# Side-chain swaps in a minibinder against a bacterial Panacea domain protein

The target is a bacterial antitoxin SocA-like Panacea domain-containing protein, or possibly one domain of it. Its binding site spans helices and loops where acidic side chains lie among polar, aromatic and aliphatic ones.

Target sequence: MTENNKINVQLTKKQYGNLLKLVYLGNWMVNAIRTDDKFKEFNFLESYIFSYAQEAGLEKYVDDEPVGDMKYFPTAEFEELVDHFKEEYDEDVFWEELADRLGERDFLRKYGEDKIKKMGKDERFYKRYEFIDKYGDELYEHGLDRIEIKGKGE

Starting minibinder, 71 residues: MRKMTERELFLQLRKFSRSEIYDVLRAFQGLSEDNADELASYLKKLSRVWNPGSEEHFEEFLDILYDYMAR

Backbone model:
Amino acid sequence: MTENNKINVQLTKKQYGNLLKLVYLGNWMVNAIRTDDKFKEFNFLESYIFSYAQEAGLEKYVDDEPVGDMKYFPTAEFEELVDHFKEEYDEDVFWEELADRLGERDFLRKYGEDKIKKMGKDERFYKRYEFIDKYGDELYEHGLDRIEIKGKGE
Amino acid sequence: MRKMTERELFLQLRKFSRSEIYDVLRAFQGLSEDNADELASYLKKLSRVWNPGSEEHFEEFLDILYDYMAR
């Protein structure tokens, strides 16, 4: 029964090492932000895939001491191989999203929802992008140096 | 400046790198470099099975943290 539902995939040792990285990063993206609604099946899949690391000569990248119902864990040494991918993604998304959201806010402030609703698709795109581009230039040149929380000032 | 609390660290364990956890632990009273180093690795492992929303898991975290602080 279970064997009728199995598929086989052949991997070189190099492909398997890269699969570990992809599975780790994918599971992190899904589960690392969750507080109480984790996708346990992704955690179990990660553990299952890492269970072959010893066979592949990659034993320093797996910890096989069980905790609860999970048995195979990426080690700190493995995480050092991939942490830069997370950092690079976070950095890119931070600057892009900040510019996008500030530009969107100012676009809405200038025109208002009613006027924007009447704009054609091309007009809306280019007028919105003008604000985003201004913030992109500001953030590229000055980072956060000129951004302040508006208030009484102290 | 406001220091990170035990609860705040617990909520961030899954996201923080081992190095970031180590740096926070070194700010807690009673943790040597060696104990903070060992604990950071152990907490990264446990963060994969812990639920940040669980009070039971937070109590487990505190028990482990205070055990290391007493070493």

All structures and binding effects here are computed rather than measured, and may be mistaken. Each variant is made from and compared with the working design, the best so far. Swaps always refer to binder residues.

## The face around target E79

Binder K44, in helix 3, rests against target E79 and is swapped for threonine. The binder bearing K44T is predicted to engage the target less tightly than the starting design does. No reliable pose emerges, so the cause is uncertain, though a short, β-branched residue may both lose reach and suit the helix poorly.

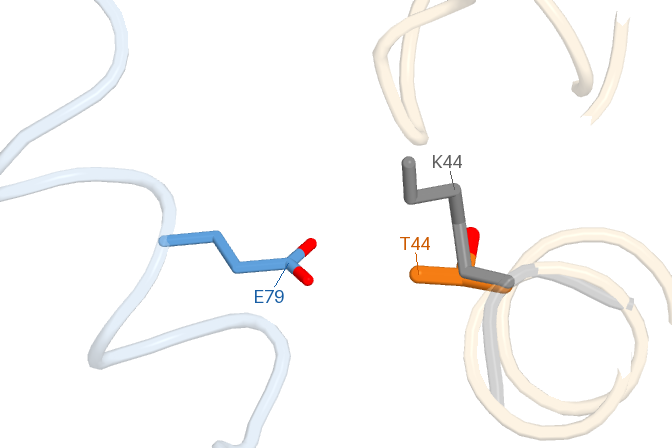
K44T laid onto the earlier design's pose near target E79, with the old side chain gray, the new one orange and the target blue. Only one of the repeated predictions is pictured each time, with dashes for its possible hydrogen bonds; the discussion ignores those that don't recur across predictions.

R18I replaces a helix 2 arginine that only grazes target A76. The computed result is a large improvement on the working design. I18 nestles against target T75, A76 and E79, and its backbone hydrogen-bonds to E79. A compact hydrophobic group probably fits this patch better than a long, charged one, although contacts also shift elsewhere, including the loss of binder R48's salt bridge to target E79. R18I is carried forward.

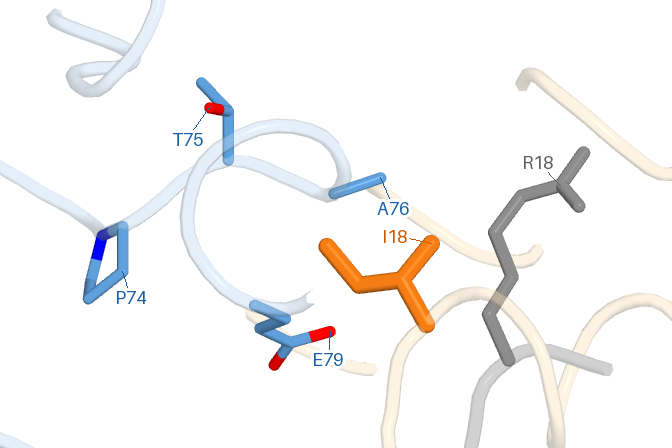
R18I beside target P74, T75, A76 and E79.

## Helix 1 and the loop after helix 3

R14L+P52N changes a helix 1 arginine that touches target A32 and pairs with D37, along with a loop proline that lies against target T35. With both swaps in the binder, predicted affinity roughly holds. L14 meets target A32 and K38, while N52 meets target D36. These contacts may offset those lost, and neither swap is kept.

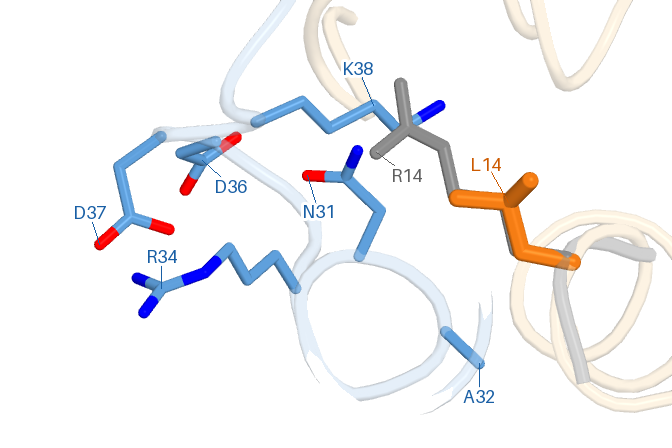
R14L among target N31, A32, D37 and K38.

## Helix 3 and the surface around target F73

K45L alters a helix 3 lysine that lies against target D63, V67 and F73, forms a salt bridge with D63 and hydrogen-bonds to the E65 backbone. In this variant, the binder's modelled hold is far weaker. The complex cannot be placed with confidence, but leucine can make neither polar bond, which is a plausible cause.

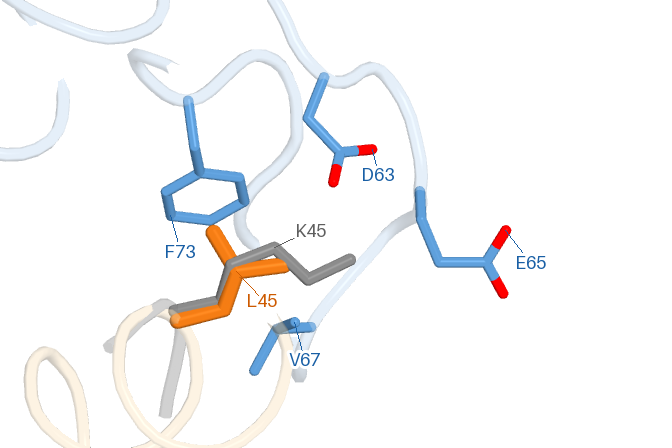
K45L with target D63, E65, V67 and F73.

K45S puts serine in place of the same lysine beside target D63. This binder is expected to stick far worse than the working design. Its pose is unreliable. Serine is polar, but probably too short to cover target V67 and F73 or reach D63.

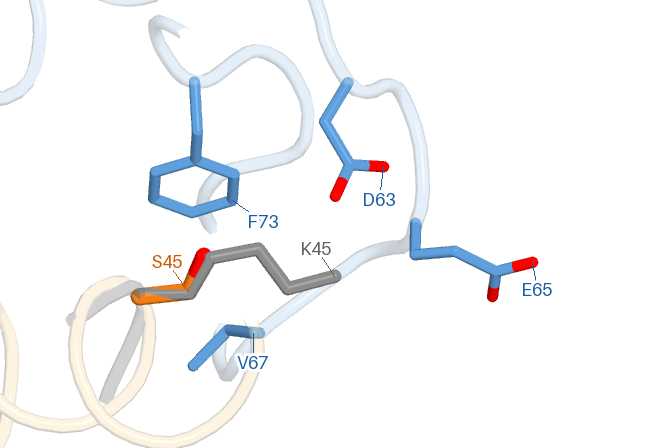
K45S with target D63, E65, V67 and F73.

I18A+R48K trims the isoleucine on target T75, A76 and E79, and replaces a helix 3 arginine that pairs with target E46 and contacts N43, M70, F73 and P74. The variant is predicted to engage less tightly than the working design. A18 keeps its backbone bond but rests only on target A76. K48 keeps the salt bridge but loses target N43 and P74. Reduced packing may explain the decline, which cannot be assigned to either swap alone.

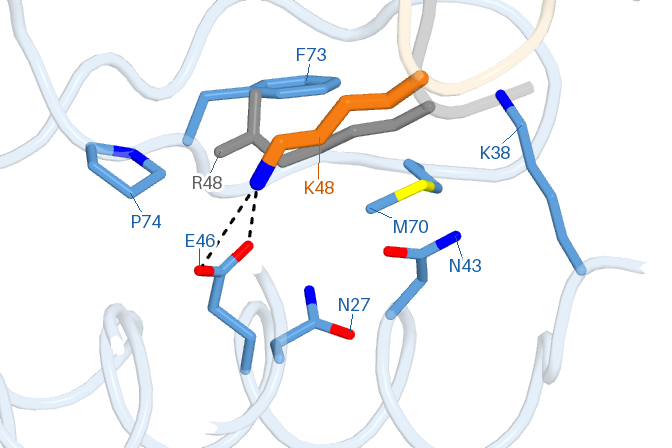
R48K near target N43, E46, M70, F73 and P74.

K45H substitutes a ring for the lysine that bonds to target D63 and E65. The computed result is a large regression, with no dependable pose. Histidine is shorter, stiffer and mostly uncharged at neutral pH, so it probably cannot reproduce those bonds.

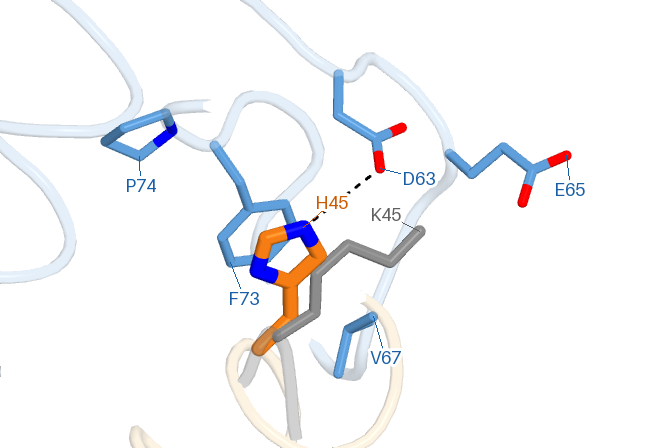
K45H with target D63, E65, V67 and F73.

K45T places threonine where lysine extends across target V67 and F73 to D63. With this swap, predicted affinity falls sharply. The new contacts are unresolved, but loss of both length and charge is a likely reason. The working design still carries only R18I.

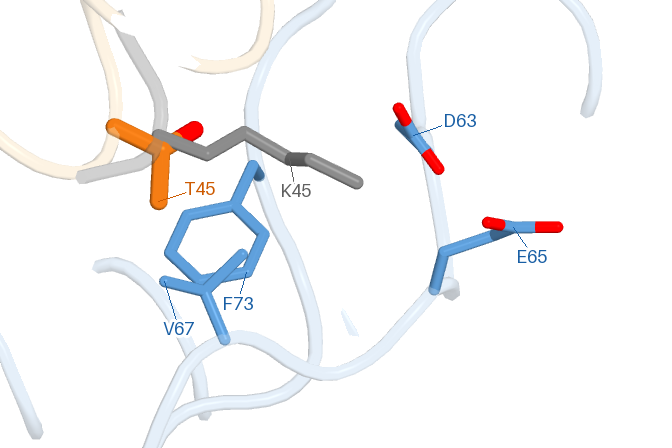
K45T with target D63, E65, V67 and F73.

## The target's T35 loop and adjoining helices

P52L replaces the binder's loop proline on target T35. In this variant, the modelled hold is stronger. L52 still rests on T35 and adds a hydrogen bond between the two backbones. Unlike proline, leucine has a backbone NH and leaves the loop freer to adjust, either of which could permit that bond. P52L is carried forward.

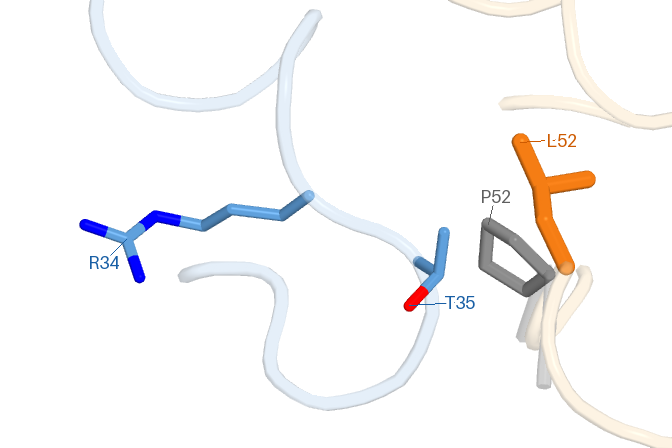
P52L beside target R34 and T35.

R14Y+R48Y exchanges two arginines. Binder R14 touches target N31, A32 and K38 and bonds to the R34 backbone, with its positive charge close to that of K38. Binder R48 pairs with target E46 and contacts N43, M70, F73 and P74. The variant is expected to stick better than the working design. Y14 hydrogen-bonds to target N27 and N43, while Y48 hydrogen-bonds to target E46 and lies against N43, M70 and F73. Relief of charge repulsion, aromatic packing or both could be responsible. The two swaps are kept together.

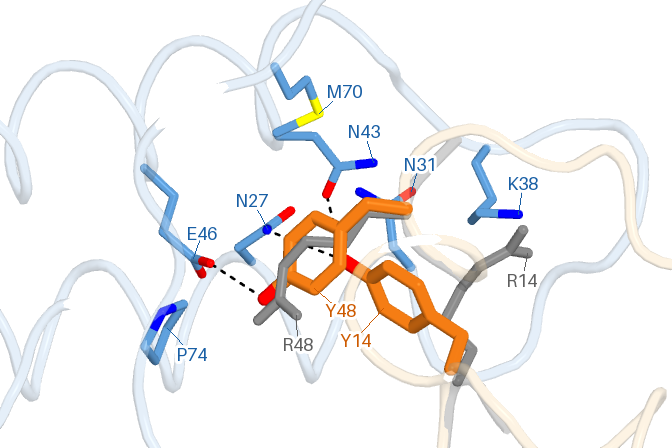
R14Y+R48Y among target N27, N31, K38, N43, E46 and M70.

Y14N removes the tyrosine that bonds to target N27 and N43. This binder is predicted to engage about as tightly as the working design does. N14 touches target A32 and hydrogen-bonds to K38 and the R34 backbone, suggesting that other polar contacts can stand in for the ring's. Y14 stays.

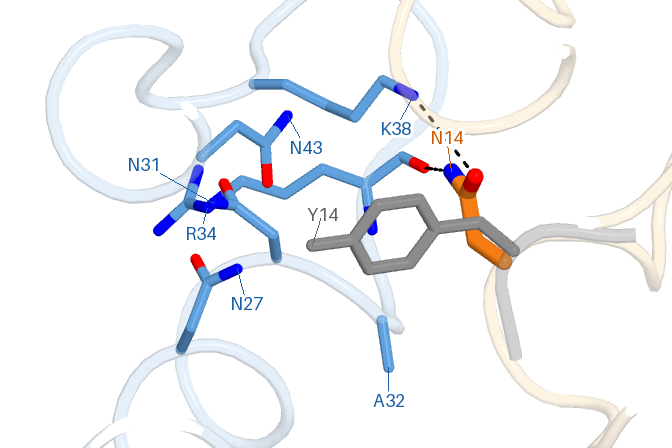
Y14N near target N27, A32, R34, K38 and N43.

W50Q changes a loop tryptophan whose backbone hydrogen-bonds to target K38. The computed result is a regression. Q50 loses the bond and only brushes K38. Since that bond uses the backbone, tryptophan may act indirectly by shaping the binder's loop.

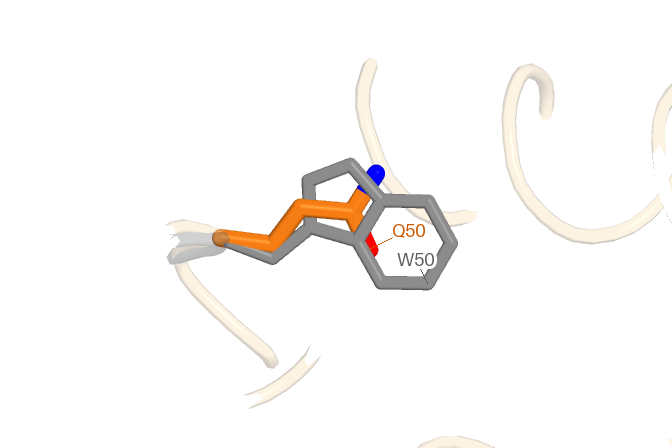
W50Q, with no target residue close enough to be drawn.

## The acidic patches and the T35 loop

K44R replaces a lysine that now scarcely reaches target E79. With arginine there, predicted affinity holds about level. R44 forms a salt bridge with E79, perhaps worth little because water competes for both charges. The swap is not kept.

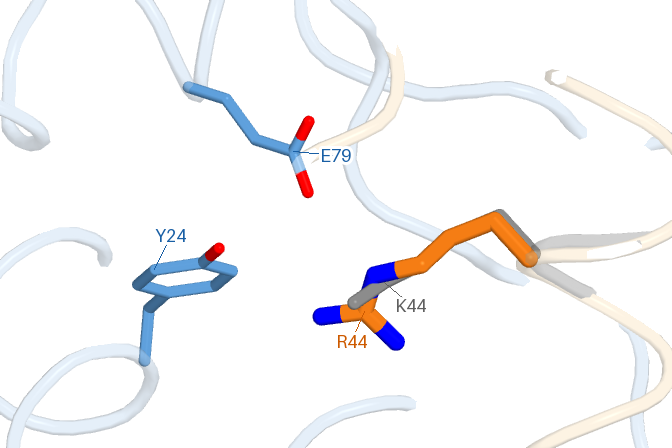
K44R beside target Y24 and E79.

Y14R+L52F changes the tyrosine bonded to target N27 and N43 and the leucine on target T35. The modelled hold is essentially unchanged. R14 makes only glancing contacts, while F52 lies against target T35 and K38 without the backbone bond. The larger ring may compensate, but the contacts do not clearly explain the tie. Neither swap is kept.

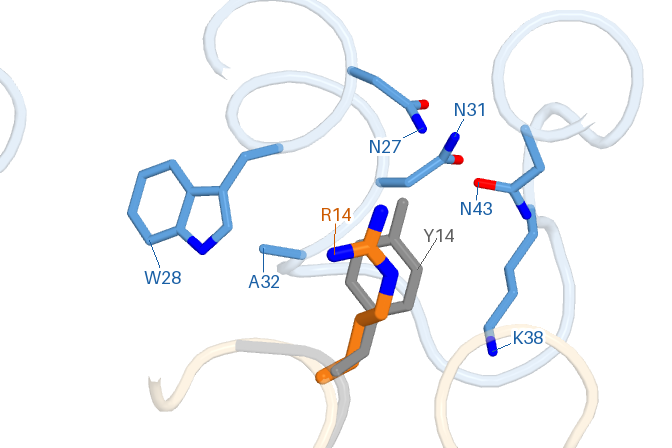
Y14R among target N27, W28, N31, A32, K38 and N43.

N51R lengthens a loop residue resting against target D36. This binder is expected to stick about as well as the working design. R51 forms a salt bridge with D36, and the backbone of binder G53 bonds to the same residue. The cost of ordering and desolvating arginine may cancel these gains, and N51 stays.

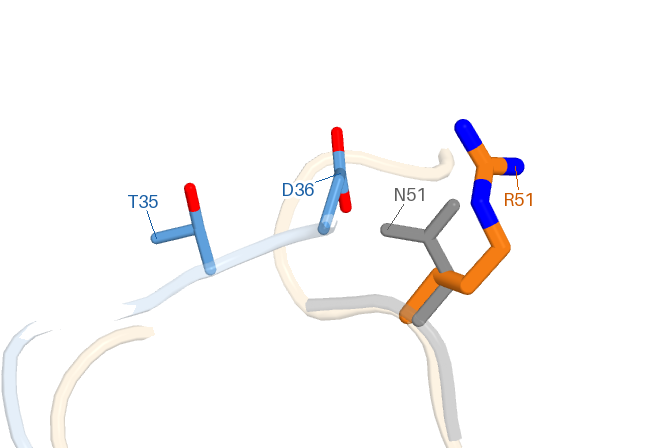
N51R beside target T35 and D36.

K15R+I18E alters a helix 1 lysine that touches target W28 and A32, with a backbone bond to W28, and the isoleucine on target T75, A76 and E79. The variant is predicted to engage less tightly than the working design. R15 retains only its packing against target W28. E18 keeps its backbone bond but loses target T75 and brings a negative charge close to E79. Repulsion is a plausible cause, though either swap could contribute.

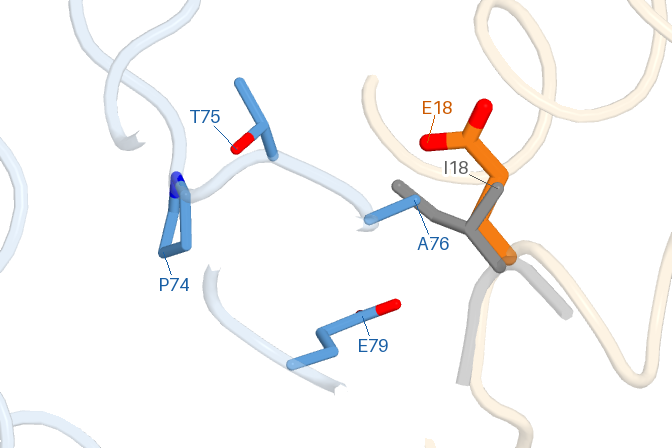
I18E beside target P74, T75, A76 and E79.

N51H puts histidine in place of the asparagine on target D36. The computed result is no appreciable change. H51 only skims target T35 and D36, while binder G53 gains a backbone bond to D36. This side chain seems to matter little, and the working design stays as it is.

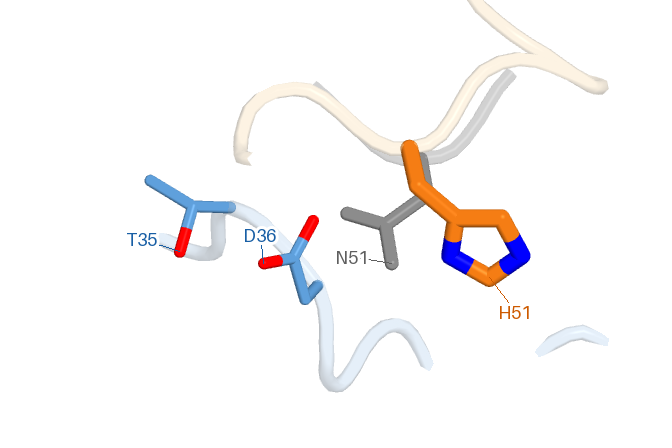
N51H beside target T35 and D36.

S47Q+L52T changes a helix 3 serine that grazes target K38 and the leucine on target T35. With this pair, predicted affinity falls steeply. Q47 still hardly meets K38. T52 keeps the backbone bond to T35 and adds another hydrogen bond there, but loses leucine's packing. Binder Y14 also loses its contacts with target N27, N31 and N43. A wider shift of the interface is possible, but neither swap is isolated, and the contacts do not fully explain so large a drop.

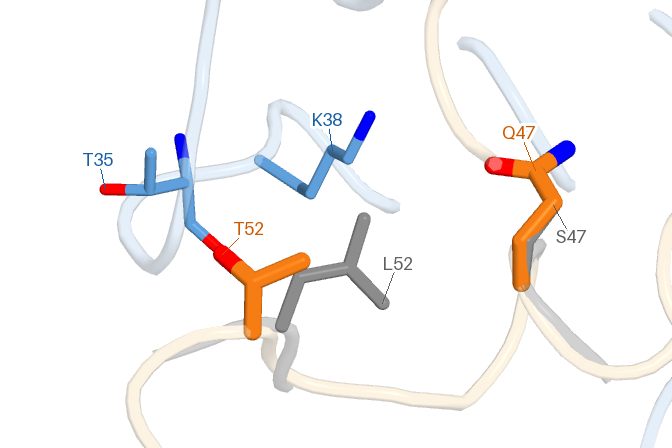
S47Q+L52T near target T35 and K38.

K45M gives a long, uncharged side chain to the position that covers target V67 and F73 and bonds to D63 and E65. The modelled hold is weaker. M45 still lies against target D63, V67 and F73 but makes neither polar bond. The loss is milder than with leucine, serine, histidine or threonine, suggesting that lysine's flexible stem and charged tip both contribute.

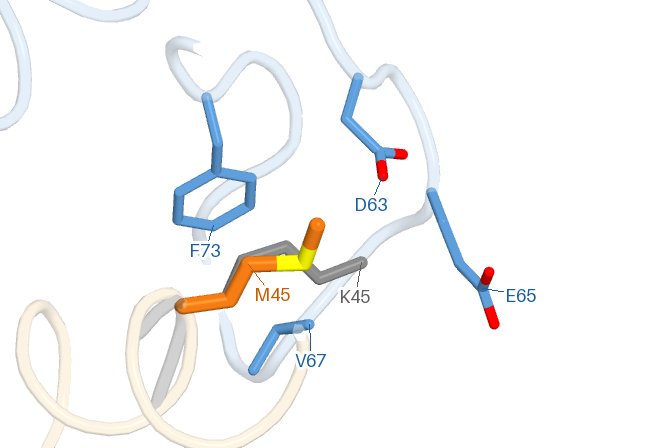
K45M with target D63, E65, V67 and F73.

## The interface as a whole

The best design carries R14Y+R18I+R48Y+P52L. It is predicted to bind far better than the start, and its interface is modelled with confidence.

Final sequence: MRKMTERELFLQLYKFSISEIYDVLRAFQGLSEDNADELASYLKKLSYVWNLGSEEHFEEFLDILYDYMAR

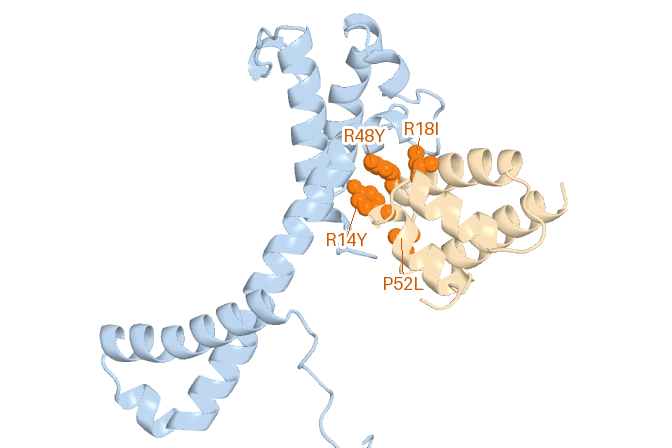
The whole final complex, with the target pale blue, the binder pale orange and side chains that differ from the start as orange spheres.

The predictions most clearly favor lysine at binder position 45, reaching across target V67 and F73 to D63, and a compact hydrophobic residue such as isoleucine at 18, against target T75, A76 and E79. In the binder's loop, they favor tryptophan at 50 and leucine over proline at 52, both accompanied by backbone bonds to the target. Tyrosines at 14 and 48 are favored as a pair, although 14 accepts asparagine about equally well. Position 51 is tolerant, and added salt bridges from 44 or 51 bring no predicted gain.

The same predictions argue against replacing binder K45, shortening K44 to threonine or exchanging W50 for glutamine. They also disfavor I18A+R48K, K15R+I18E and especially S47Q+L52T, each judged only as a pair. Acidic as this site is, the models reward close packing, backbone hydrogen bonds and a well-placed lysine more than additional positive charge.